Biochemist: The target is a YqcI/YcgG family protein from Halobacteria: MSVSHPRTREAIESAVEAGRLDGWEARRYRAFDETMTDEAPPFPCFFAVDAHETGDLRYLFAPDPTTDAGERTVAEGLAAYLEEAPDIASITSLVVFFEPPDRELSAAAYRDRFWDLLAGLRERDPEPWPDDVPSDPADPEWEFCFAGEPMFVVARAPCYERRRSRYTPHGLELTIQPRWVFDGLSPDTKAGEEARDRIRDRLADYDEIPPHPDIGDYGASGVHEWEQYVLPDTNDDRIDEFPVAPDDWTV

The starting nanobody, numbered sequentially along the chain, is: EVQLVESGGGLVQPGGSLRLSCAASGRTSSLLATGWFRQAPGQEREFVALILRVFGITDYSDSAKGRFTISRDNAKNTVYLQMNSLKPEDTGVYFCAASLRSENDPDYWGQGTQVTVSS

This is the structural model for those sequences.
Amino acid sequence: MSVSHPRTREAIESAVEAGRLDGWEARRYRAFDETMTDEAPPFPCFFAVDAHETGDLRYLFAPDPTTDAGERTVAEGLAAYLEEAPDIASITSLVVFFEPPDRELSAAAYRDRFWDLLAGLRERDPEPWPDDVPSDPADPEWEFCFAGEPMFVVARAPCYERRRSRYTPHGLELTIQPRWVFDGLSPDTKAGEEARDRIRDRLADYDEIPPHPDIGDYGASGVHEWEQYVLPDTNDDRIDEFPVAPDDWTV
Amino acid sequence: EVQLVESGGGLVQPGGSLRLSCAASGRTSSLLATGWFRQAPGQEREFVALILRVFGITDYSDSAKGRFTISRDNAKNTVYLQMNSLKPEDTGVYFCAASLRSENDPDYWGQGTQVTVSS
Repeated sequence: MSVSHPRTREAIESAVEAGRLDGWEARRYRAFDETMTDEAPPFPCFFAVDAHETGDLRYLFAPDPTTDAGERTVAEGLAAYLEEAPDIASITSLVVFFEPPDRELSAAAYRDRFWDLLAGLRERDPEPWPDDVPSDPADPEWEFCFAGEPMFVVARAPCYERRRSRYTPHGLELTIQPRWVFDGLSPDTKAGEEARDRIRDRLADYDEIPPHPDIGDYGASGVHEWEQYVLPDTNDDRIDEFPVAPDDWTV
Repeated sequence: EVQLVESGGGLVQPGGSLRLSCAASGRTSSLLATGWFRQAPGQEREFVALILRVFGITDYSDSAKGRFTISRDNAKNTVYLQMNSLKPEDTGVYFCAASLRSENDPDYWGQGTQVTVSS
């Protein structure tokens, strides 16, 4: 059985019921399910909550992200997901659960693992960087790309204490959304503006600190989406330089 | 893979009300938005109202604001347009429309239902 194939909610729940899904994988899925279904207060991204409920998310279990196997699993699973995604739903994401580390890690260690993983994915990408997406991360229209697709990537991890929306127990978790998922909800539309306002209001109720100043909209002046991928647990810290050295980043 | 069927049109006096219905079938979970456009004789289709599938966010044209209300019945997979205080200028064919990715670029259209406002 290939571990690189994304699964549906139904397949995971069936496997857990039958005892076929192993200990850490089942625990990661259960924690995610509890987060998406908790109503006191509800998780801020109501698009994710809806997609989980309707079966429109896909889930990938991956080995430790610092290993070749972990990087390969994500590269293969993400490629498969991106090919499938237009046929799933208008709102869909890939959720990646990594095997838990054998010790507690610091916020810096999780940040480094996240960015090293993205750099490794770039080295494994069989497609060149798309011509219509800026390759310079300083450009406000820059987005992470894989398999010719721009996307938004968010990390959750056990190291968060105040930013509850970024907390997940046990290990690193990614949510990956193809850019096209929110094309019709851009900040230039009334629906997109209202959706973002509602998410920010819910975020203010959910987290123990106000939304981070680096949370912003695609293409807005002074905003880089990659600054949101791995947020600090405090609002005083800012990541204002792209975290991967140019020599380590493949375009 | 999505079919849209409108109903509820008719003849009404100025100041009257109508409720239009749009029944959707097929892969409706793939839709971002469902809404209404209208077309008067000799005119281009114009936007009237929309509702997002997720969380029920709505938007209206300037001419519809305050008089028209769009709503959704999830159990019936039906979108409604309640039109109050109707004016002769509201006369036209009302089309249900649905989009996969962009609220401004519908992918599916219904056949239309005639609304006529005259004394």

Structural biologist: All structures and binding changes here are computed predictions, not laboratory measurements.

Biochemist: Does S30I, in the binder's CDR1 loop, strengthen binding?

Structural biologist: No, predicted binding stays about the same. Isoleucine replaces a small hydroxyl side chain with a greasy one, but neither version docks convincingly. The start remains the working design.

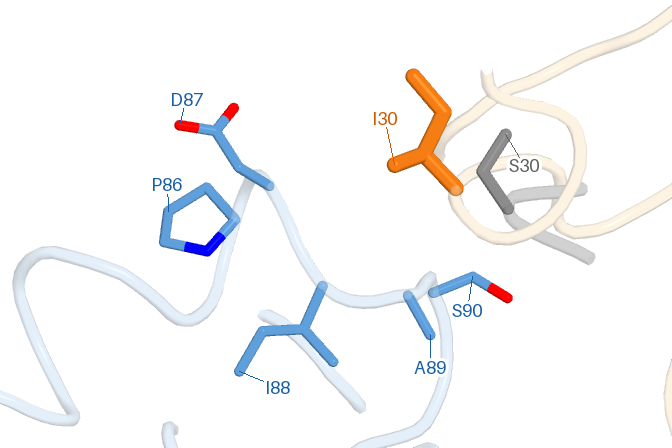
S30I near target residues D87 and S90, with the old side chain gray, the new one orange and the target's residues blue. In every panel, a dashed line is a polar contact in that particular model; the text counts only contacts that most of the models share.

Biochemist: What is the expected effect of L52F in CDR2?

Structural biologist: It should diminish binding. The side chain becomes larger and aromatic, but without a reliable pose I can't say why that hurts.

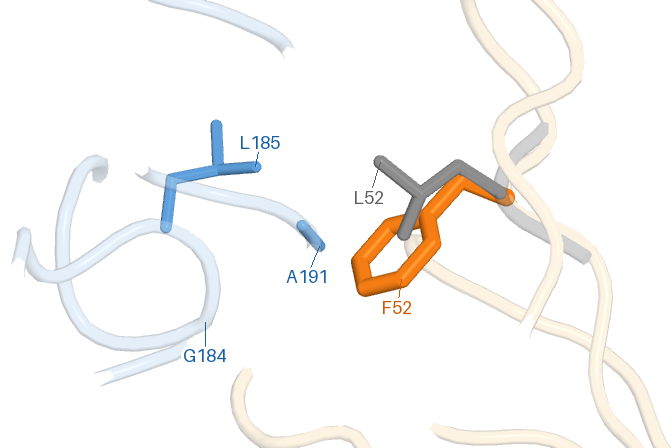
L52F with target residues G184, L185 and A191.

Biochemist: Where does the CDR1 mutant S29N land relative to the working design?

Structural biologist: On par, as predicted. Trading one small polar group for another leaves the docking uncertain, and serine stays.

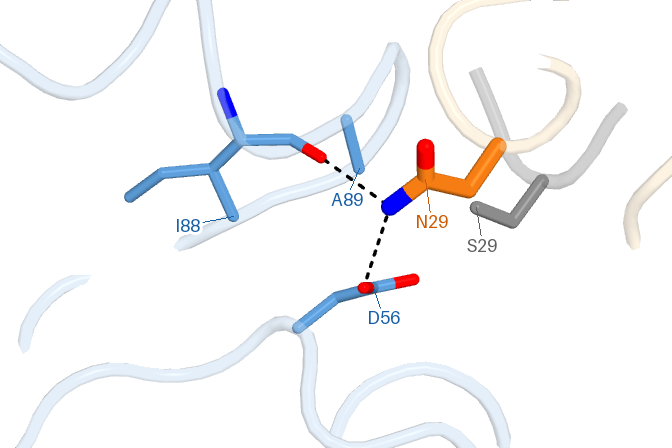
S29N with target residues D56, I88 and A89.

Biochemist: Is binding lower or higher after I57R in CDR2?

Structural biologist: Lower, by prediction. A hydrophobic side chain becomes long and positively charged, and there is still no trustworthy pose to interpret.

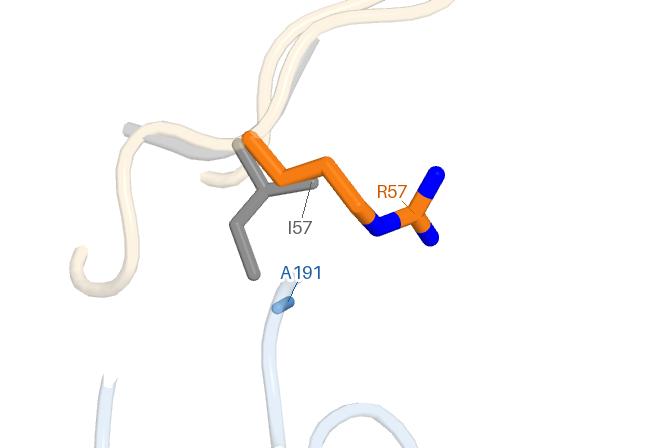
I57R near target residue A191, with the old binder laid onto the new pose.

Biochemist: Do S30N, D59S and R101L, one in each CDR, strengthen binding?

Structural biologist: No, predicted binding gets weaker. Two charges disappear, but with the placement unresolved I can't single out any swap.

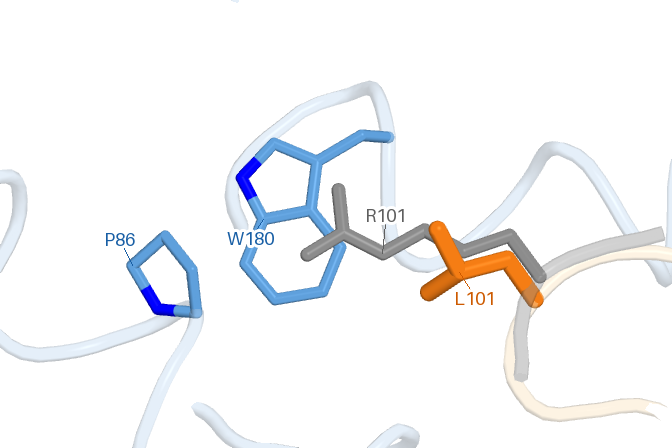
R101L with target residues P86 and W180.

Biochemist: What should L32F in CDR1 do?

Structural biologist: It is expected to have essentially no effect. The extra ring doesn't settle the binder on the target, so leucine stays.

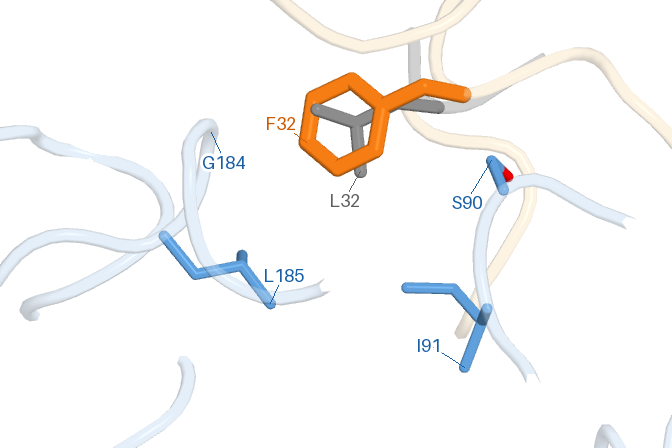
L32F with target residues S90, I91, G184 and L185.

Biochemist: Where does a mutant combining S30N, I57G and L100V land?

Structural biologist: Below the working design in predicted binding. It trims hydrophobic side chains in CDR2 and CDR3, but the pose is too uncertain to show whether that is the cause.

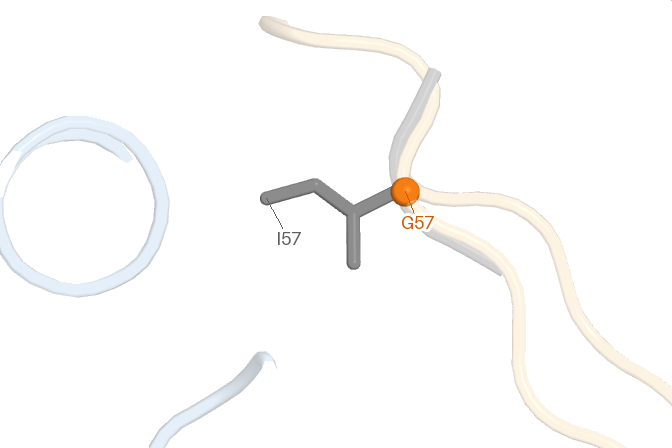
I57G, with the old binder laid onto the new pose and no target residue close enough to draw.

Biochemist: Is binding lower or higher after I57F?

Structural biologist: Much higher, the prediction says, and this becomes the working design. The binder now has a defined pose, with F57 against the target's helical residues K190, A191 and E194. Alanine leaves room for a ring, and lysine and glutamate have carbon stems it can lie on. I infer that a broad, flat face suits this patch better than branched isoleucine or charged arginine.

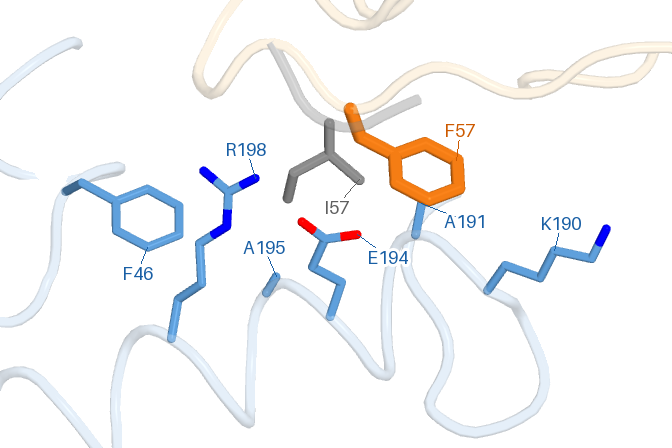
I57F with target residues F46, K190, A191, E194, A195 and R198.

Biochemist: Do R27I and S29Y in CDR1, with R101K in CDR3, strengthen binding?

Structural biologist: No, predicted binding gets far weaker. The binder's R27 rests on target I88 and hydrogen-bonds to its backbone, while S29 grazes the target; neither replacement keeps a steady contact. The binder's R101 lies against target W180 and makes a backbone hydrogen bond with G184, whereas lysine only skims S90 and G184. A backbone bond to target S90 also passes from binder L31 to L100. Arginine's flat, bond-donating tip may matter at both positions, but the swaps aren't separated.

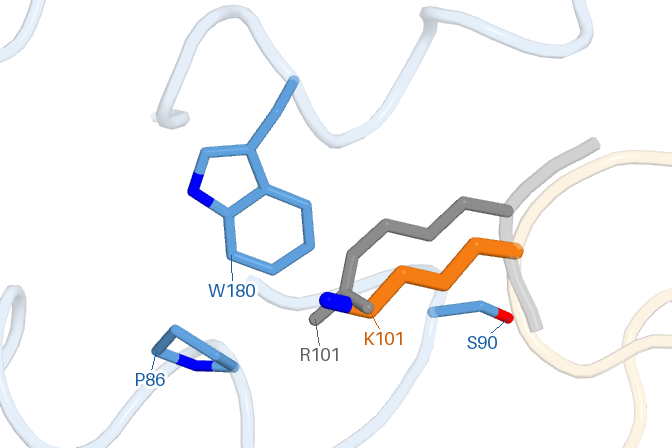
R101K with target residues P86, S90 and W180.

Biochemist: What is the expected effect of F55G in CDR2?

Structural biologist: It should diminish binding sharply. The binder's F55 nestles among target F46, F47, E194, A195 and R198. Glycine keeps only the backbone hydrogen bond to R198, and binder R53 loses its salt bridge to target D50, although binder D59 gains contact with K190. In this setting, removing the ring probably leaves a largely hydrophobic patch uncovered.

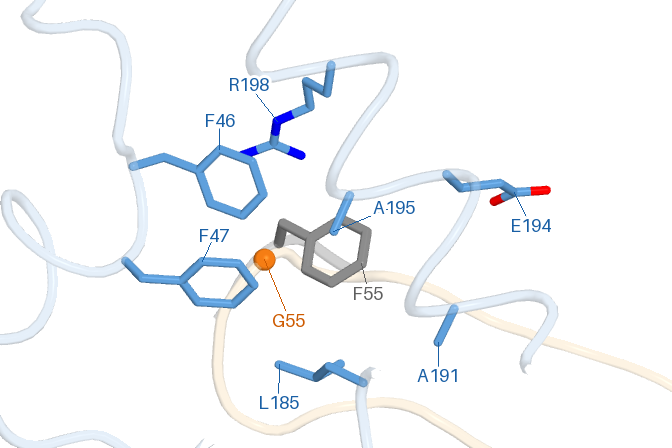
F55G with target residues F46, F47, E194, A195 and R198.

Biochemist: Where does S30I land now that F57 is present?

Structural biologist: Above the working design in predicted binding, so it is carried forward. Binder S30 makes a backbone hydrogen bond with target S90; isoleucine instead leans on D87. Binder S29 now sits against target A89, while R53 moves its salt bridge from target D50 to D56, and V54 leaves D50. The swap makes no difference in the starting design, so its benefit may depend on the binder already being seated.

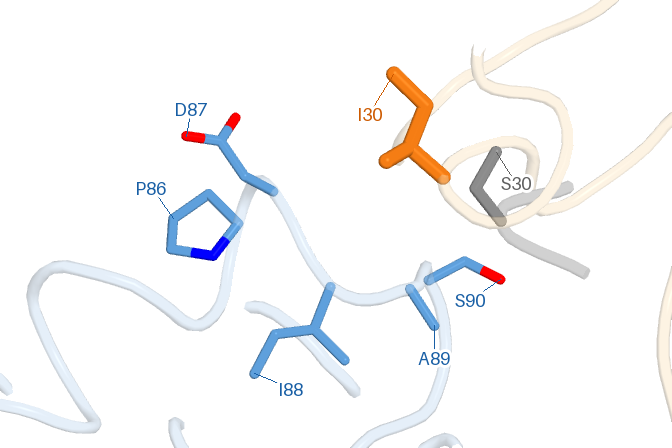
S30I with target residues D87, A89 and S90.

Biochemist: Is binding lower or higher after F55W, D59E and S102V?

Structural biologist: Lower, as modelled. Tryptophan still covers target F46 and F47 and hydrogen-bonds to E194, but the backbone bond to R198 goes. Binder D59 forms a salt bridge with target K190, which the longer glutamate fails to keep. In CDR3, valine sits against target G184 and L185, where serine only brushes G184. Contacts also shift elsewhere, with binder S29 and I30 slipping off A89 and D87. The losses seem to outweigh the gains, though I can't blame one swap.

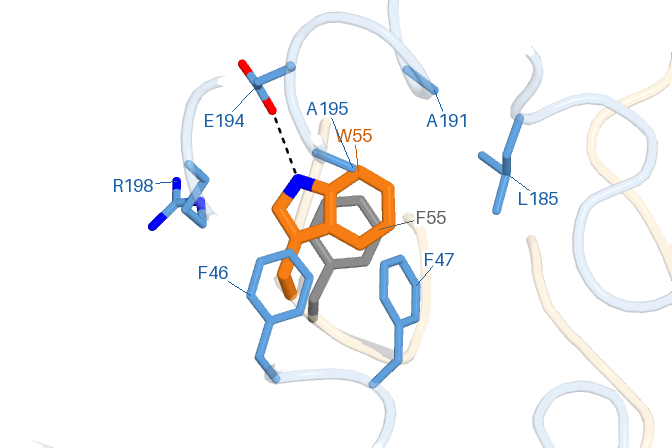
F55W with target residues F46, F47, A191, E194, A195 and R198.

Biochemist: Does F55Q strengthen binding?

Structural biologist: No, predicted binding gets weaker. Glutamine hydrogen-bonds to target D50 and R198 and still touches F46, but gives up the ring's contacts with F47 and A195. Binder F57 gains target F46 and loses K190. The new polar bonds apparently don't repay the lost hydrophobic packing.

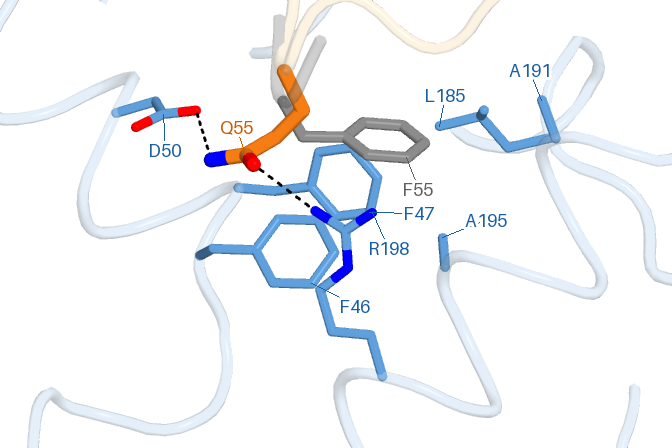
F55Q with target residues F46, F47, D50 and R198.

Biochemist: What do you expect from L32F, F57Q and D59G together?

Structural biologist: Greatly diminished predicted binding, with no dependable pose left. Beforehand, binder L32 touches target G184, F57 covers K190, A191 and E194, and D59 pairs with K190. I suspect the loss of F57, since introducing that ring is what establishes the pose, but this mutant doesn't isolate it.

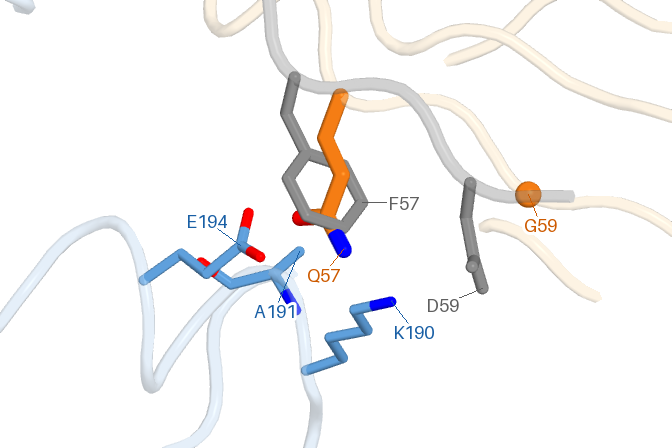
F57Q and D59G with target residues K190, A191 and E194.

Biochemist: Where does the combination of S29N, L32F and F55G land?

Structural biologist: Above the working design in the prediction, and all three swaps are kept. Binder N29 trades serine's hydrogen bond to the target's I88 backbone for one to D56, retaining its contacts with A89 and S90. Binder F32 reaches target L185 as well as G184. G55 loses the ring's packing but keeps the backbone bond to R198. Meanwhile binder F57 leaves target K190 and spreads onto F46 and A195, and V54 regains D50.

F55G alone is very costly in the earlier design, so context matters. Perhaps F57 partly covers the vacated patch while the altered CDR1 holds the binder better, but no single swap can take the credit.

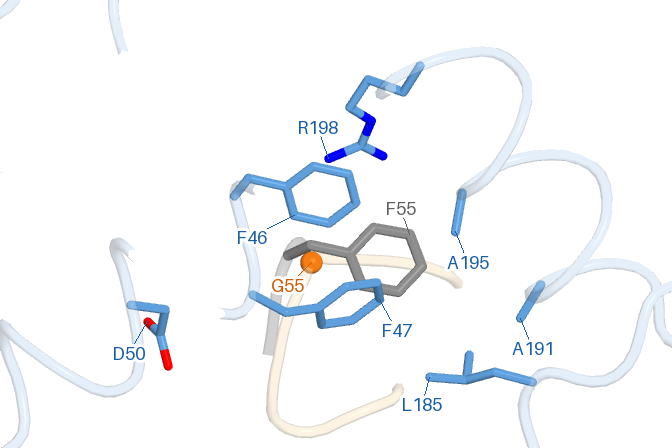
F55G with target residues F46, F47, A195 and R198.

Biochemist: Is binding lower or higher after L52V?

Structural biologist: Neither; it is predicted to be essentially the same, so leucine stays. Binder L52 only grazes target L185 and A191, and the shorter valine grazes just A191. There seems to be little packing to lose.

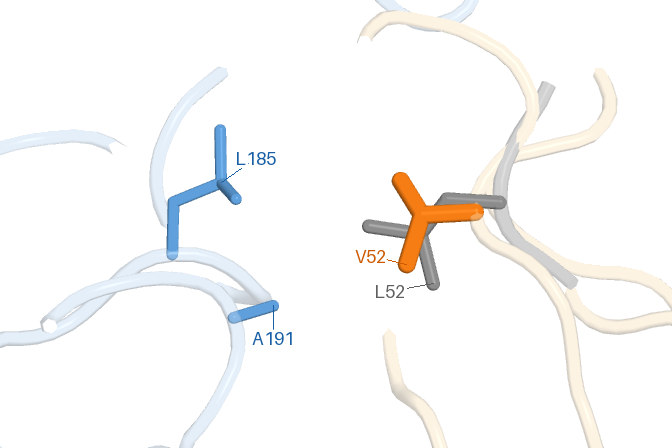
L52V with target residues L185 and A191.

Biochemist: Do L52R, V54T and L100M strengthen binding?

Structural biologist: No, predicted binding gets far weaker. Arginine makes more contact than leucine, lying on target L185 and A191 and hydrogen-bonding to the G184 backbone. Threonine keeps valine's contacts with target F47 and I91 but loses D50, and position 100 hardly touches target S90 either way. Elsewhere, binder F32 loses L185, F57 loses R198, and T58 loses its backbone bond to K190. Arginine may crowd its neighbours, or threonine's hydroxyl may suit a greasy spot poorly; this mutant can't distinguish them.

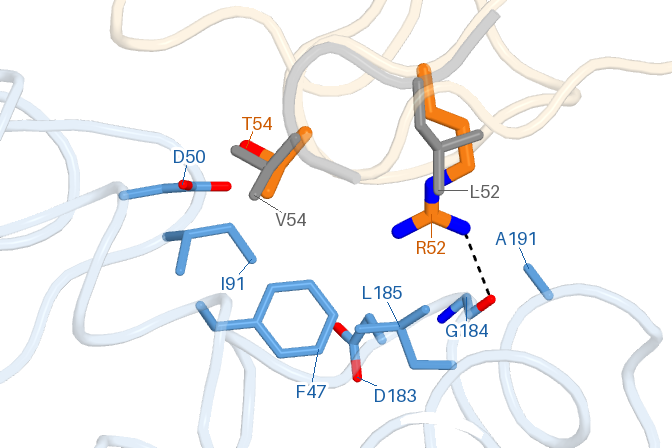
V54T and L52R with target residues F47, D50, I91, G184, L185 and A191.

Biochemist: Which design comes out best overall?

Structural biologist: The one carrying S29N, S30I, L32F, F55G and I57F, which has a confidently modelled interface and far better predicted binding than the start: EVQLVESGGGLVQPGGSLRLSCAASGRTNILFATGWFRQAPGQEREFVALILRVGGFTDYSDSAKGRFTISRDNAKNTVYLQMNSLKPEDTGVYFCAASLRSENDPDYWGQGTQVTVSS

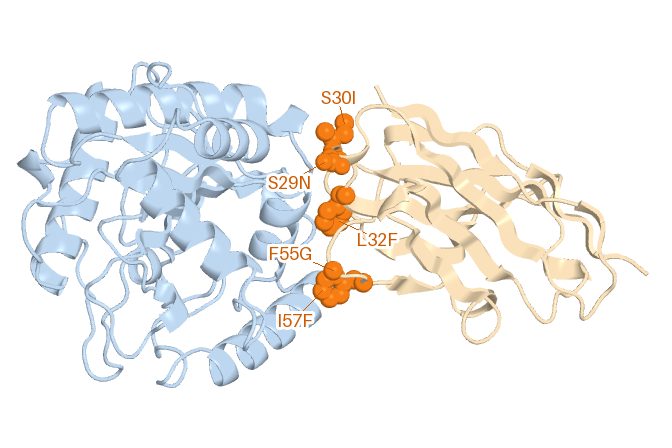
The final complex, with the target pale blue, the binder pale orange and side chains that differ from the start as orange spheres.

Biochemist: What does this target want from a binder?

Structural biologist: Above all, the predictions favor an aromatic ring at binder position 57, lying across target F46, A191, E194, A195 and R198. Around it, hydrophobic V54 meets target F47 and I91, while the backbones of G55 and T58 bond to R198 and K190. Binder R53 supplies a positive charge for target D56.

In CDR1, the favored design pairs R27 with target D87 and sets hydrophobic I30 against the same residue. Small, polar N29 bonds to target D56, the backbones of N29 and L31 hold S90, and aromatic F32 covers G184 and L185. In CDR3, R101 lies on target W180.

The predictions argue against arginine at 57, glutamine at 55, and removing the ring at 55 without accompanying changes. Combinations that replace F57, replace both R27 and R101, or put arginine at 52 with threonine at 54 also fare very poorly, though the individual culprits remain uncertain.